Scientist: The target is 50S ribosomal protein L30e from Candidatus Aenigmatarchaeota archaeon: MSIEKEIREAGKKKKLLIGSRVVIKALKNGKLKAVVYAKNCPEERIKDLNYYEKISKIKVIAFNGDSKRLGQVCGKPFNILMVGISK

The starting antibody Fv, numbered sequentially along each chain, is: VH: EVQLVQSGAEVKKPGDSLKISCKGSGYTFTNYRIGWVRQKPGKGLEWMGIISPGYSFIRYSPSSLGQVSISVDKSISTAYLQWSSLKASDTAMYYCARRLGNIRGGSGGRQFAYWGQGTLVTVSS VL: QSVLTQPPSVSAAPGQKVTISCSGSNSDIGYYYVSWYQQLPETAPKLLIYENNKRASGIPDRFSGSKSGTSATLGITGLQTGDEADYYCGTAKGAGFETVFGTGTKVTVL

Modelled complex:
């Protein structure tokens, strides 16, 4: 199953968190099983996600598309750099 | 023209230190990640690790972590792979390779488009 | 650990077609673009195919790639003696910093 289909399914199940602030907060609280970031995500944020991937069981997934495409996959009219999928 | 030119072949003994180099030219060095790939005699390709040249990220494979160091010198567009104490099992061909896409996320991105010619490291008594 | 599985060898006569499979998982082939590399005897690997099915510069169209689910395939038509080489699939993993290679396939031209 593609990551786009997994994101859409998470949205339908109300398990999708949108936006860097919300995602990082949920990540720190251990509530996520996955984080997906857009290919134009700033390198320094990718560094932070790499840290969390190393210290926890969370999956960090580099989306093939940019933040415009990730926003479209989420059904939003705005660019999205990062989404989380809750446990 | 993108080129990766590696340092020459090495013949070493167990316990020796070694630093091999990979000089990039024909592109903006700091915009692309450089990986190291080893190939032991008669074996396949094994990814060892990768670095963003600004030293933002270094990621090692599990087998390379704690065994080698990856670094860069941006002023001379050069990446390094370094051992503090070589083992006979380190005998291999070592390649550096540059990813296709830049660090800001280009199309394709994560494939190794450009490869150095390889550095043969032989570690024997 | 993550391994992309390829057949150890394939062979065919000149002019024939060979296909090379690459089996992985959702977290590598499923999520990420697949690449293929050719390694001629005693040379560095060379990128053949990127983004599943796009040929790298200078690669003839008798080389093709495809991906379905968690598997990928390299096709070589019009097999030539110069195609005798090792072929590796490759893809990203995790946060996109990691690369995993296939086990490699030796193509022999009979």
């Amino acid at each position: 199953m593609s990551i786009e289909k997994e994101i859409r399914e998470a949205g339908k199940k109300k398990k999708l968190l949108i936006g860097s602030r919300v995602v990082i907060k949920a990540l720190k609280n251990g509530k996520l099983k996955a984080v997906v970031y857009a290919k134009n995500c700033p390198e320094e944020r990718i560094k932070d996600l790499n840290y969390y991937e190393k210290i926890s069981k969370i999956k960090v997934i580099a989306f093939n598309g940019d933040s415009k495409r990730l926003g479209q996959v989420c059904g939003k009219p705005f660019n999205i750099l990062m989404v989380g999928i809750s446990k | 023209e993108v080129q990766l030119v590696q340092s020459g072949a090495e013949v070493k003994k167990p316990g020796d230190s070694l630093k091999i180099s990979c000089k990039g030219s024909g592109y903006t060095f700091t915009n692309y990640r450089i990986g190291w790939v080893r190939q032991k005699p008669g074996k396949g390709l094994e990814w060892m690790g990768i670095i963003s040249p600004g030293y933002s990220f270094i990621r090692y494979s599990p087998s390379s972590l704690g065994q080698v160091s990856i670094s860069v010198d941006k002023s001379i567009s050069t990446a390094y792979l370094q051992w503090s104490s070589l083992k006979a099992s380190d005998t291999a061909m070592y390649y550096c390779a540059r990813r296709l896409g830049n660090i800001r996320g280009g199309s394709g991105g994560r494939q190794f488009a450009y490869w150095g010619q390889g550095t043969l490291v032989t570690v024997s008594s | 650990q993550s391994v992309l599985t390829q057949p150890p060898s394939v062979s065919a006569a000149p002019g024939q077609k060979v296909t090379i499979s690459c089996s992985g998982s959702n977290s590598d082939i499923g999520y990420y673009y697949v690449s293929w590399y050719q390694q001629l005897p005693e040379t560095a690997p060379k990128l053949l195919i990127y983004e599943n099915n796009k040929r790298a510069s200078g690669i003839p169209d008798r080389f093709s790639g495809s991906k379905s689910g968690t598997s990928a395939t390299l096709g070589i038509t019009g097999l030539q003696t110069g195609d005798e080489a090792d072929y590796y699939c490759g893809t990203a993993k995790g946060a996109g910093f990691e690369t995993v290679f296939g086990t490699g396939t030796k193509v022999t031209v009979l």

Colleague: Every structure and binding outcome here is computed, not measured.

Scientist: The first trial is heavy-chain Arg59→His/light-chain Lys93→Leu. Arg59 hydrogen-bonds to target Asn50 and forms a salt bridge with Glu53; Lys93 has no stable contact.

Colleague: The pair is predicted to weaken binding, and no reliable pose emerges. Histidine, shorter and mostly neutral, probably cannot keep the salt bridge.

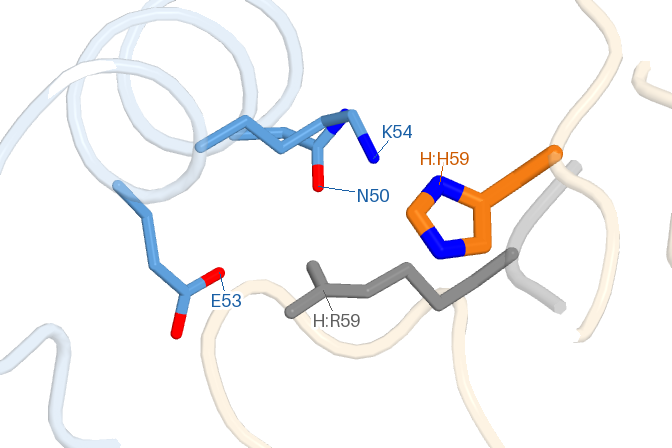
Heavy-chain Arg59→His, old side chain gray and new orange, with target Asn50, Glu53 and Lys54 in blue. The close-ups each come from a single predicted structure, whose polar contacts are dashed; the text counts only contacts that most of the models share.

Scientist: What about heavy-chain Arg33→Trp/Ser107→Trp? Arg33 forms a salt bridge with target Glu43, and Ser107 grazes target Lys39.

Colleague: The calculation strongly disfavors this and cannot place the antibody reliably. Lost charge pairing and added bulk are both plausible causes.

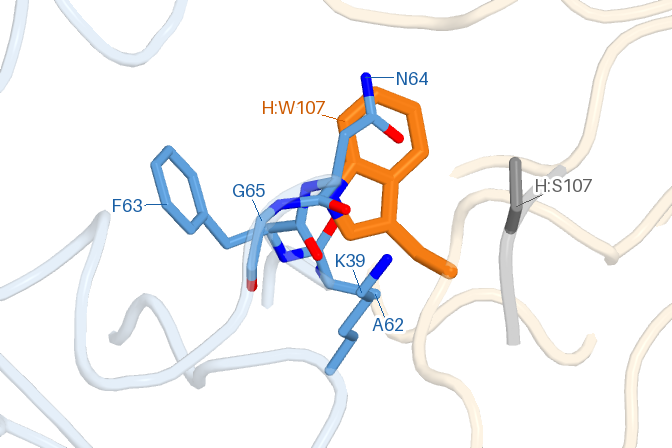
Heavy-chain Ser107→Trp, overlaid on the parent's pose, with target Lys39, Ala62, Phe63, Asn64 and Gly65.

Scientist: And heavy-chain Ser52→Gln/light-chain Tyr32→Met? The serine hydrogen-bonds to target Glu43; the tyrosine rests against target Ile61 and Ala62.

Colleague: Predicted binding weakens, with no trustworthy pose. Glutamine may be too long for that bond, or methionine a poor replacement for a flat ring.

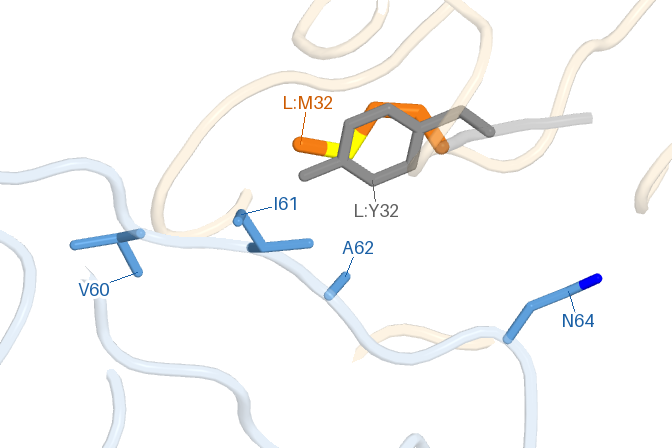
Light-chain Tyr32→Met with target Val60, Ile61, Ala62 and Asn64.

Scientist: Next is heavy-chain Ile103→Lys/light-chain Gly94→Asn. Ile103 brushes target Glu43, while Gly94 skims target Glu53, Val60 and Ala62.

Colleague: This is heavily disfavored by the calculation, leaving the pose uncertain. Lysine could in principle pair with Glu43, but either substitution may distort its loop.

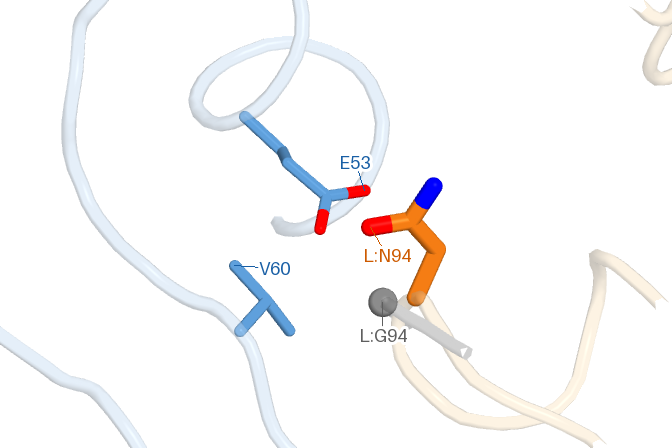
Light-chain Gly94→Asn, overlaid on the parent's pose, with target Glu53 and Val60.

Scientist: How about heavy-chain Phe57→Leu/light-chain Ala95→Val? Phe57 lies against target Ile46, Lys47 and Asn50; Ala95 has backbone hydrogen bonds with target Tyr37 and Glu53.

Colleague: The pair is predicted to strengthen binding and becomes the parent for further substitutions. Leucine keeps only Asn50, but valine nestles against target Ile46, Leu49, Asn50, Glu53 and Val60. Filling that partly nonpolar patch may outweigh the lost ring.

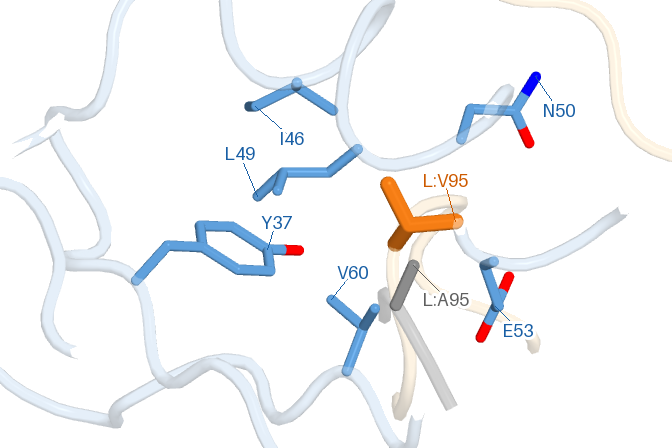
Light-chain Ala95→Val with target Tyr37, Ile46, Leu49, Asn50, Glu53 and Val60.

Scientist: What does heavy-chain Ile103→Gly do alone? Ile103 still just brushes target Glu43.

Colleague: It sharply weakens predicted binding. Glycine also grazes Glu43, but heavy-chain Ser56 loses that residue and light-chain Phe97 loses target Tyr37, while other contacts form. Isoleucine may support the loop's shape, which flexible glycine would loosen.

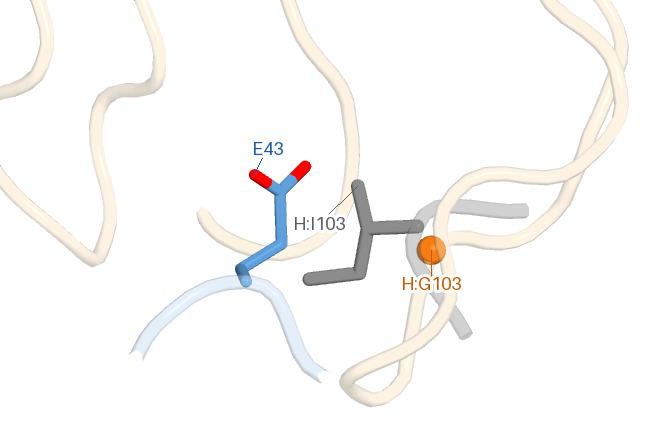
Heavy-chain Ile103→Gly with target Glu43.

Scientist: And heavy-chain Ile103→Leu/Ser107→Thr? Ile103 has that light Glu43 contact, and Ser107 has no steady partner in this parent.

Colleague: The calculation disfavors them. Leucine still grazes target Glu43 and threonine adds packing against target Lys39, so the contacts don't explain the loss.

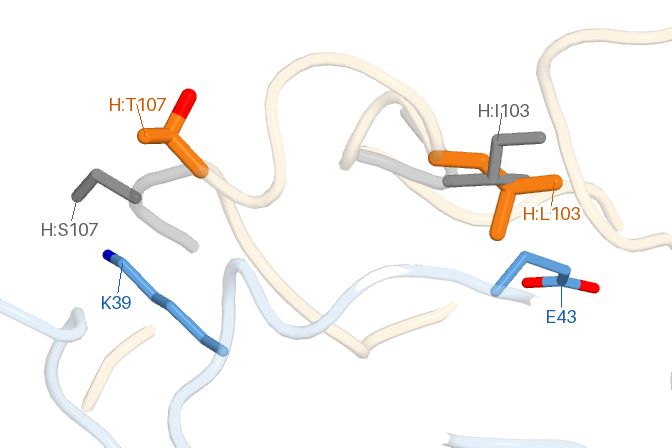
Heavy-chain Ile103→Leu/Ser107→Thr with target Lys39 and Glu43.

Scientist: Next comes heavy-chain Leu57→Phe/light-chain Val95→Thr. Leu57 touches target Asn50, and Val95 covers the patch around target Leu49.

Colleague: This is favored by the calculation and becomes the parent. Phenylalanine meets target Lys47 and Asn50. Threonine sits against target Glu53 and Val60, with a backbone hydrogen bond to Tyr37. Only Thr95 now differs from the start, so it accounts for the net gain, perhaps because a small, branched, polar residue suits this mixed surface.

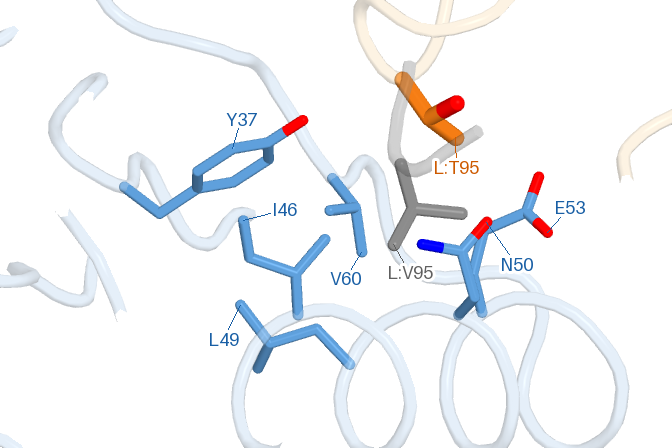
Light-chain Val95→Thr with target Tyr37, Ile46, Leu49, Asn50, Glu53 and Val60.

Scientist: What of light-chain Asn26→Tyr/Gly94→Phe? Asn26 hydrogen-bonds to target Glu6 and the Met1 backbone; Gly94 skims target Val60 and Ile61.

Colleague: Binding is predicted to weaken greatly, and no dependable pose results. The rings may disrupt those bonds or crowd the target's strand.

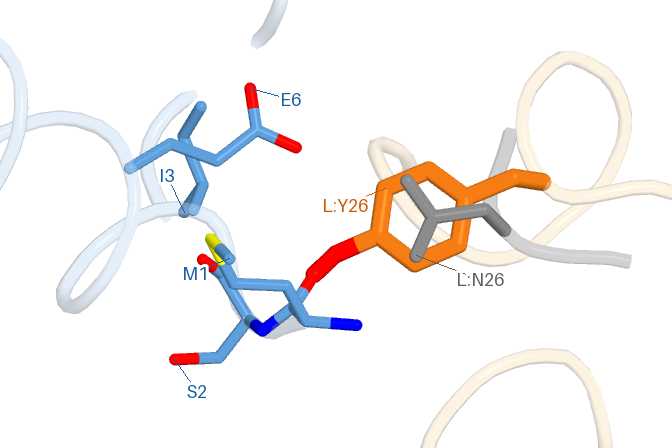
Light-chain Asn26→Tyr with target Met1, Ser2, Ile3 and Glu6.

Scientist: And heavy-chain Arg33→Asn/Gly109→Leu? Arg33 pairs with target Glu43, and Gly109 grazes target Lys39.

Colleague: The calculation strongly disfavors this. The pose shifts, asparagine offers Glu43 only a hydrogen bond, and leucine finds no stable partner. Heavy-chain Gly108 and Arg110 lose contacts as others appear. The missing salt bridge or a reshaped loop could be responsible.

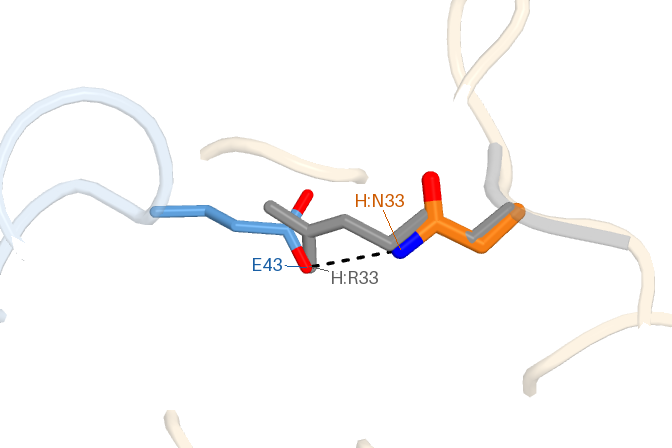
Heavy-chain Arg33→Asn with target Glu43, the parent overlaid on the new pose.

Scientist: What about heavy-chain Ser107→Tyr? The serine now lightly touches target Lys39.

Colleague: Predicted binding is much weaker. Tyrosine makes no lasting contact, and heavy-chain Arg110 loses target Ala62 and Phe63, suggesting that bulk here disturbs the loop.

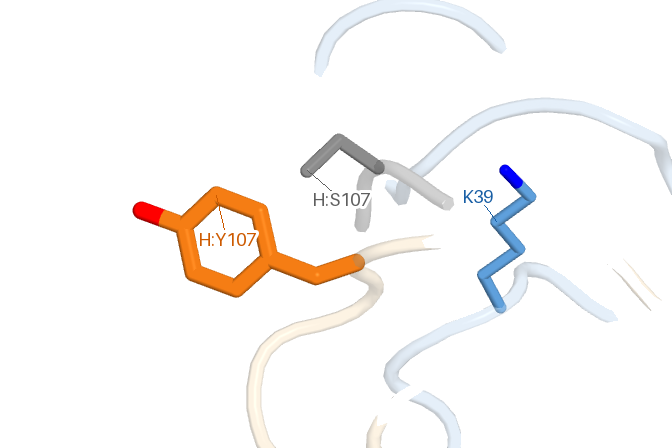
Heavy-chain Ser107→Tyr with target Lys39.

Scientist: And heavy-chain Gly105→Ser? The glycine brushes target Lys39 and Asn40.

Colleague: It is predicted to strengthen binding and is carried forward. Serine merely grazes Asn40, so its contacts offer no explanation, though it might restrain the loop.

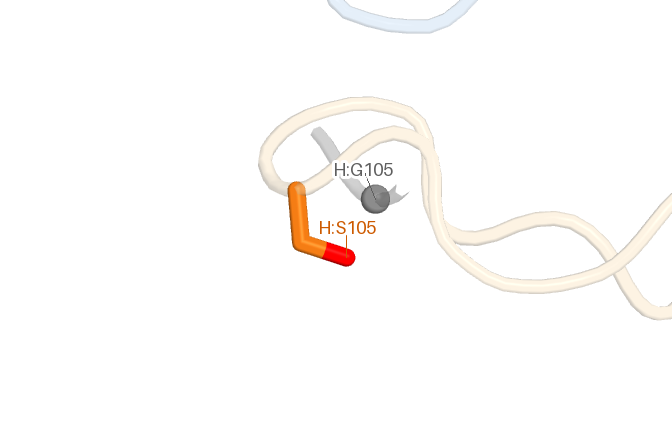
Heavy-chain Gly105→Ser, with no target residue near enough to draw.

Scientist: Next is heavy-chain Ser105→Arg/light-chain Thr95→Ala. Ser105 grazes target Asn40; Thr95 engages target Tyr37, Glu53 and Val60.

Colleague: The pair is disfavored by the calculation. Arginine finds no steady partner, while alanine touches target Leu49 and Asn50, with a backbone bond to Glu53. Despite gains elsewhere, heavy-chain Gly106 and Gly108 lose their backbone bonds to target Lys39, which may be the cost.

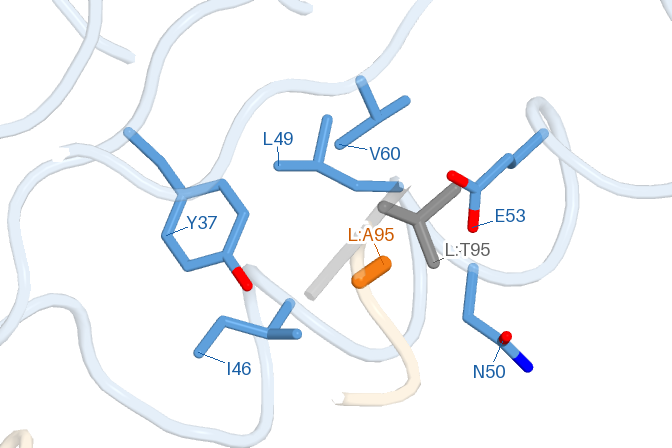
Light-chain Thr95→Ala with target Tyr37, Ile46, Leu49, Asn50, Glu53 and Val60, the parent overlaid on the new pose.

Scientist: How does heavy-chain Phe57→Gln/light-chain Gly96→Ser fare? Phe57 rests on target Lys47 and Asn50; Gly96 skims target Tyr37 and Ala62.

Colleague: It greatly weakens predicted binding, with no credible pose. Glutamine may pack poorly on the target's helix, or the light-chain loop may need glycine.

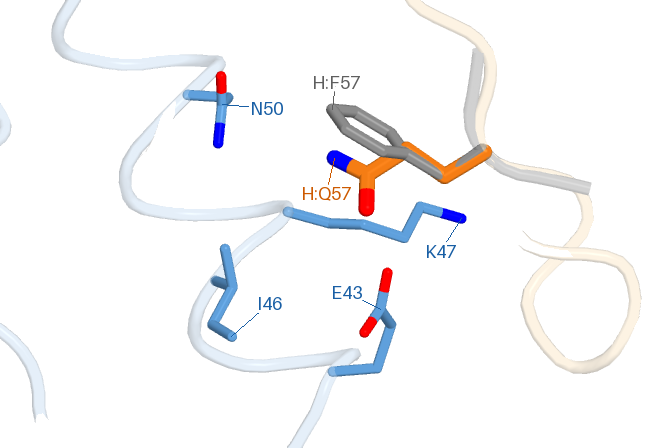
Heavy-chain Phe57→Gln, overlaid on the parent's pose, with target Glu43, Ile46, Lys47 and Asn50.

Scientist: And heavy-chain Tyr55→Lys/light-chain Asn26→Leu? Tyr55 lies against target Glu43 and Glu44; Asn26 bonds to the target's Met1 backbone.

Colleague: The calculation heavily disfavors them and settles on no clear pose. Lysine's charge may not replace ring packing, and leucine's side chain cannot hydrogen-bond.

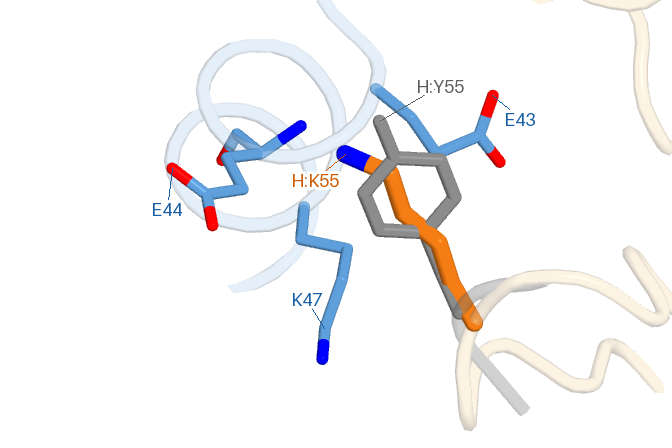
Heavy-chain Tyr55→Lys, overlaid on the parent's pose, with target Glu43, Glu44 and Lys47.

Scientist: What about heavy-chain Phe57→Trp/light-chain Tyr32→Asn? Phe57 meets target Lys47 and Asn50; Tyr32 rests on target Ala62 and bonds to its backbone.

Colleague: Much weaker binding is predicted, and the pose is unresolved. Tryptophan may be too large, or asparagine too short.

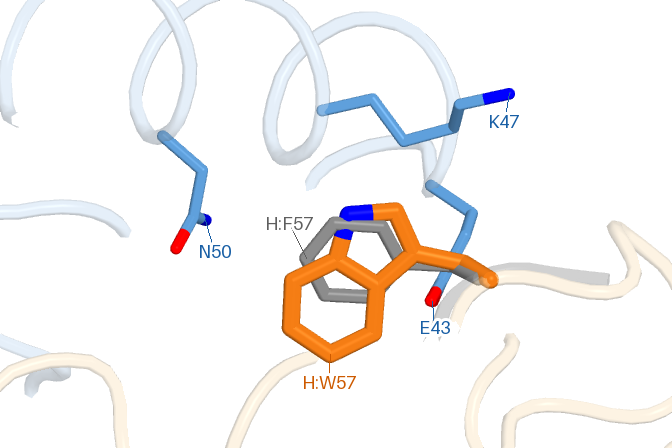
Heavy-chain Phe57→Trp, overlaid on the parent's pose, with target Glu43, Lys47 and Asn50.

Scientist: And heavy-chain Tyr55→Phe, where the tyrosine touches target Glu43 and Glu44?

Colleague: Predicted binding is about unchanged, so the parent stays. Phenylalanine still lies against Glu43, suggesting that the hydroxyl is dispensable.

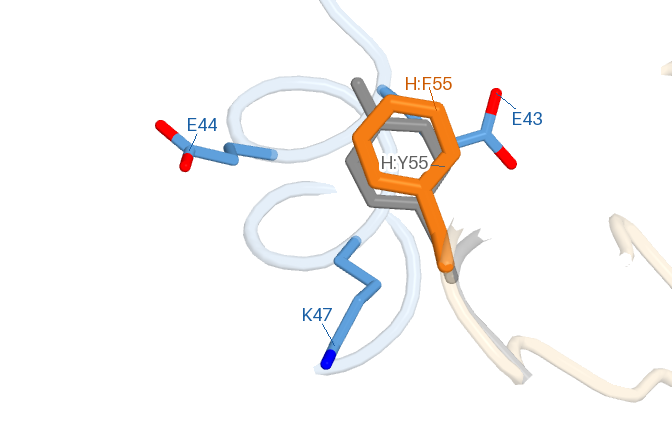
Heavy-chain Tyr55→Phe with target Glu43, Glu44 and Lys47.

Scientist: What of heavy-chain Arg110→Leu? Arg110 leans on target Ala62 and hydrogen-bonds to the Phe63 backbone.

Colleague: The calculation is roughly indifferent, and the parent is kept. Leucine only grazes Ala62, so arginine's contacts seem to add little. Their loss alone probably doesn't explain the heavy-chain Ser107→Tyr result.

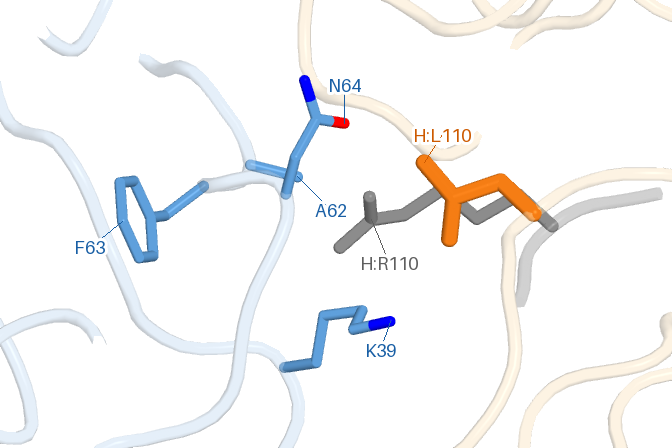
Heavy-chain Arg110→Leu with target Lys39, Ala62, Phe63 and Asn64.

Scientist: Which design comes out best overall?

Colleague: The one carrying heavy-chain Gly105→Ser/light-chain Ala95→Thr, strongly favored over the start by the calculation, with a confidently predicted interface: VH: EVQLVQSGAEVKKPGDSLKISCKGSGYTFTNYRIGWVRQKPGKGLEWMGIISPGYSFIRYSPSSLGQVSISVDKSISTAYLQWSSLKASDTAMYYCARRLGNIRSGSGGRQFAYWGQGTLVTVSS VL: QSVLTQPPSVSAAPGQKVTISCSGSNSDIGYYYVSWYQQLPETAPKLLIYENNKRASGIPDRFSGSKSGTSATLGITGLQTGDEADYYCGTAKGTGFETVFGTGTKVTVL

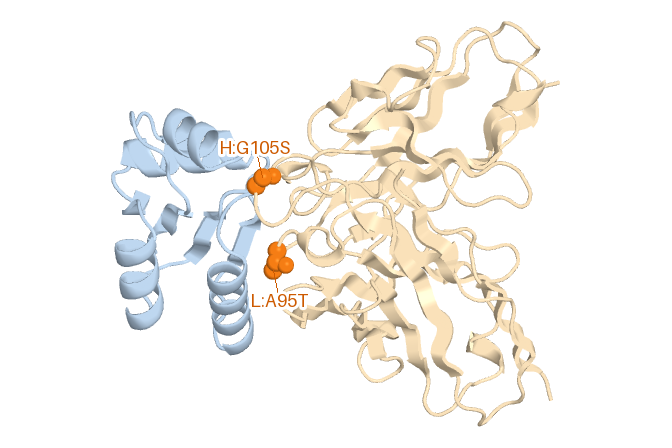
The final complex, target pale blue and antibody pale orange, with side chains that differ from the start as orange spheres.

Scientist: So what does this target want from a binder?

Colleague: Along the target's helix, the predictions favor heavy-chain Arg33 and Arg59 paired with target Glu43 and Glu53, and a small hydrogen-bond donor at heavy-chain 52. Either tyrosine or phenylalanine suits heavy-chain 55, and phenylalanine, or possibly leucine, suits 57. Across the target's strand and amino terminus, the favored design keeps light-chain Asn26 and tyrosines 31 to 33, with a small branched residue at light-chain 95 beside target Glu53 and Val60.

In the long heavy-chain loop, the predictions favor Ile103, Ser105 and a small residue at 107, with Gly106 and Gly108 making backbone bonds to target Lys39. They argue against glycine at heavy-chain 103 and large rings at 107. They also discourage removing the salt bridges or replacing light-chain Gly94 and Gly96, though that evidence comes only from paired substitutions.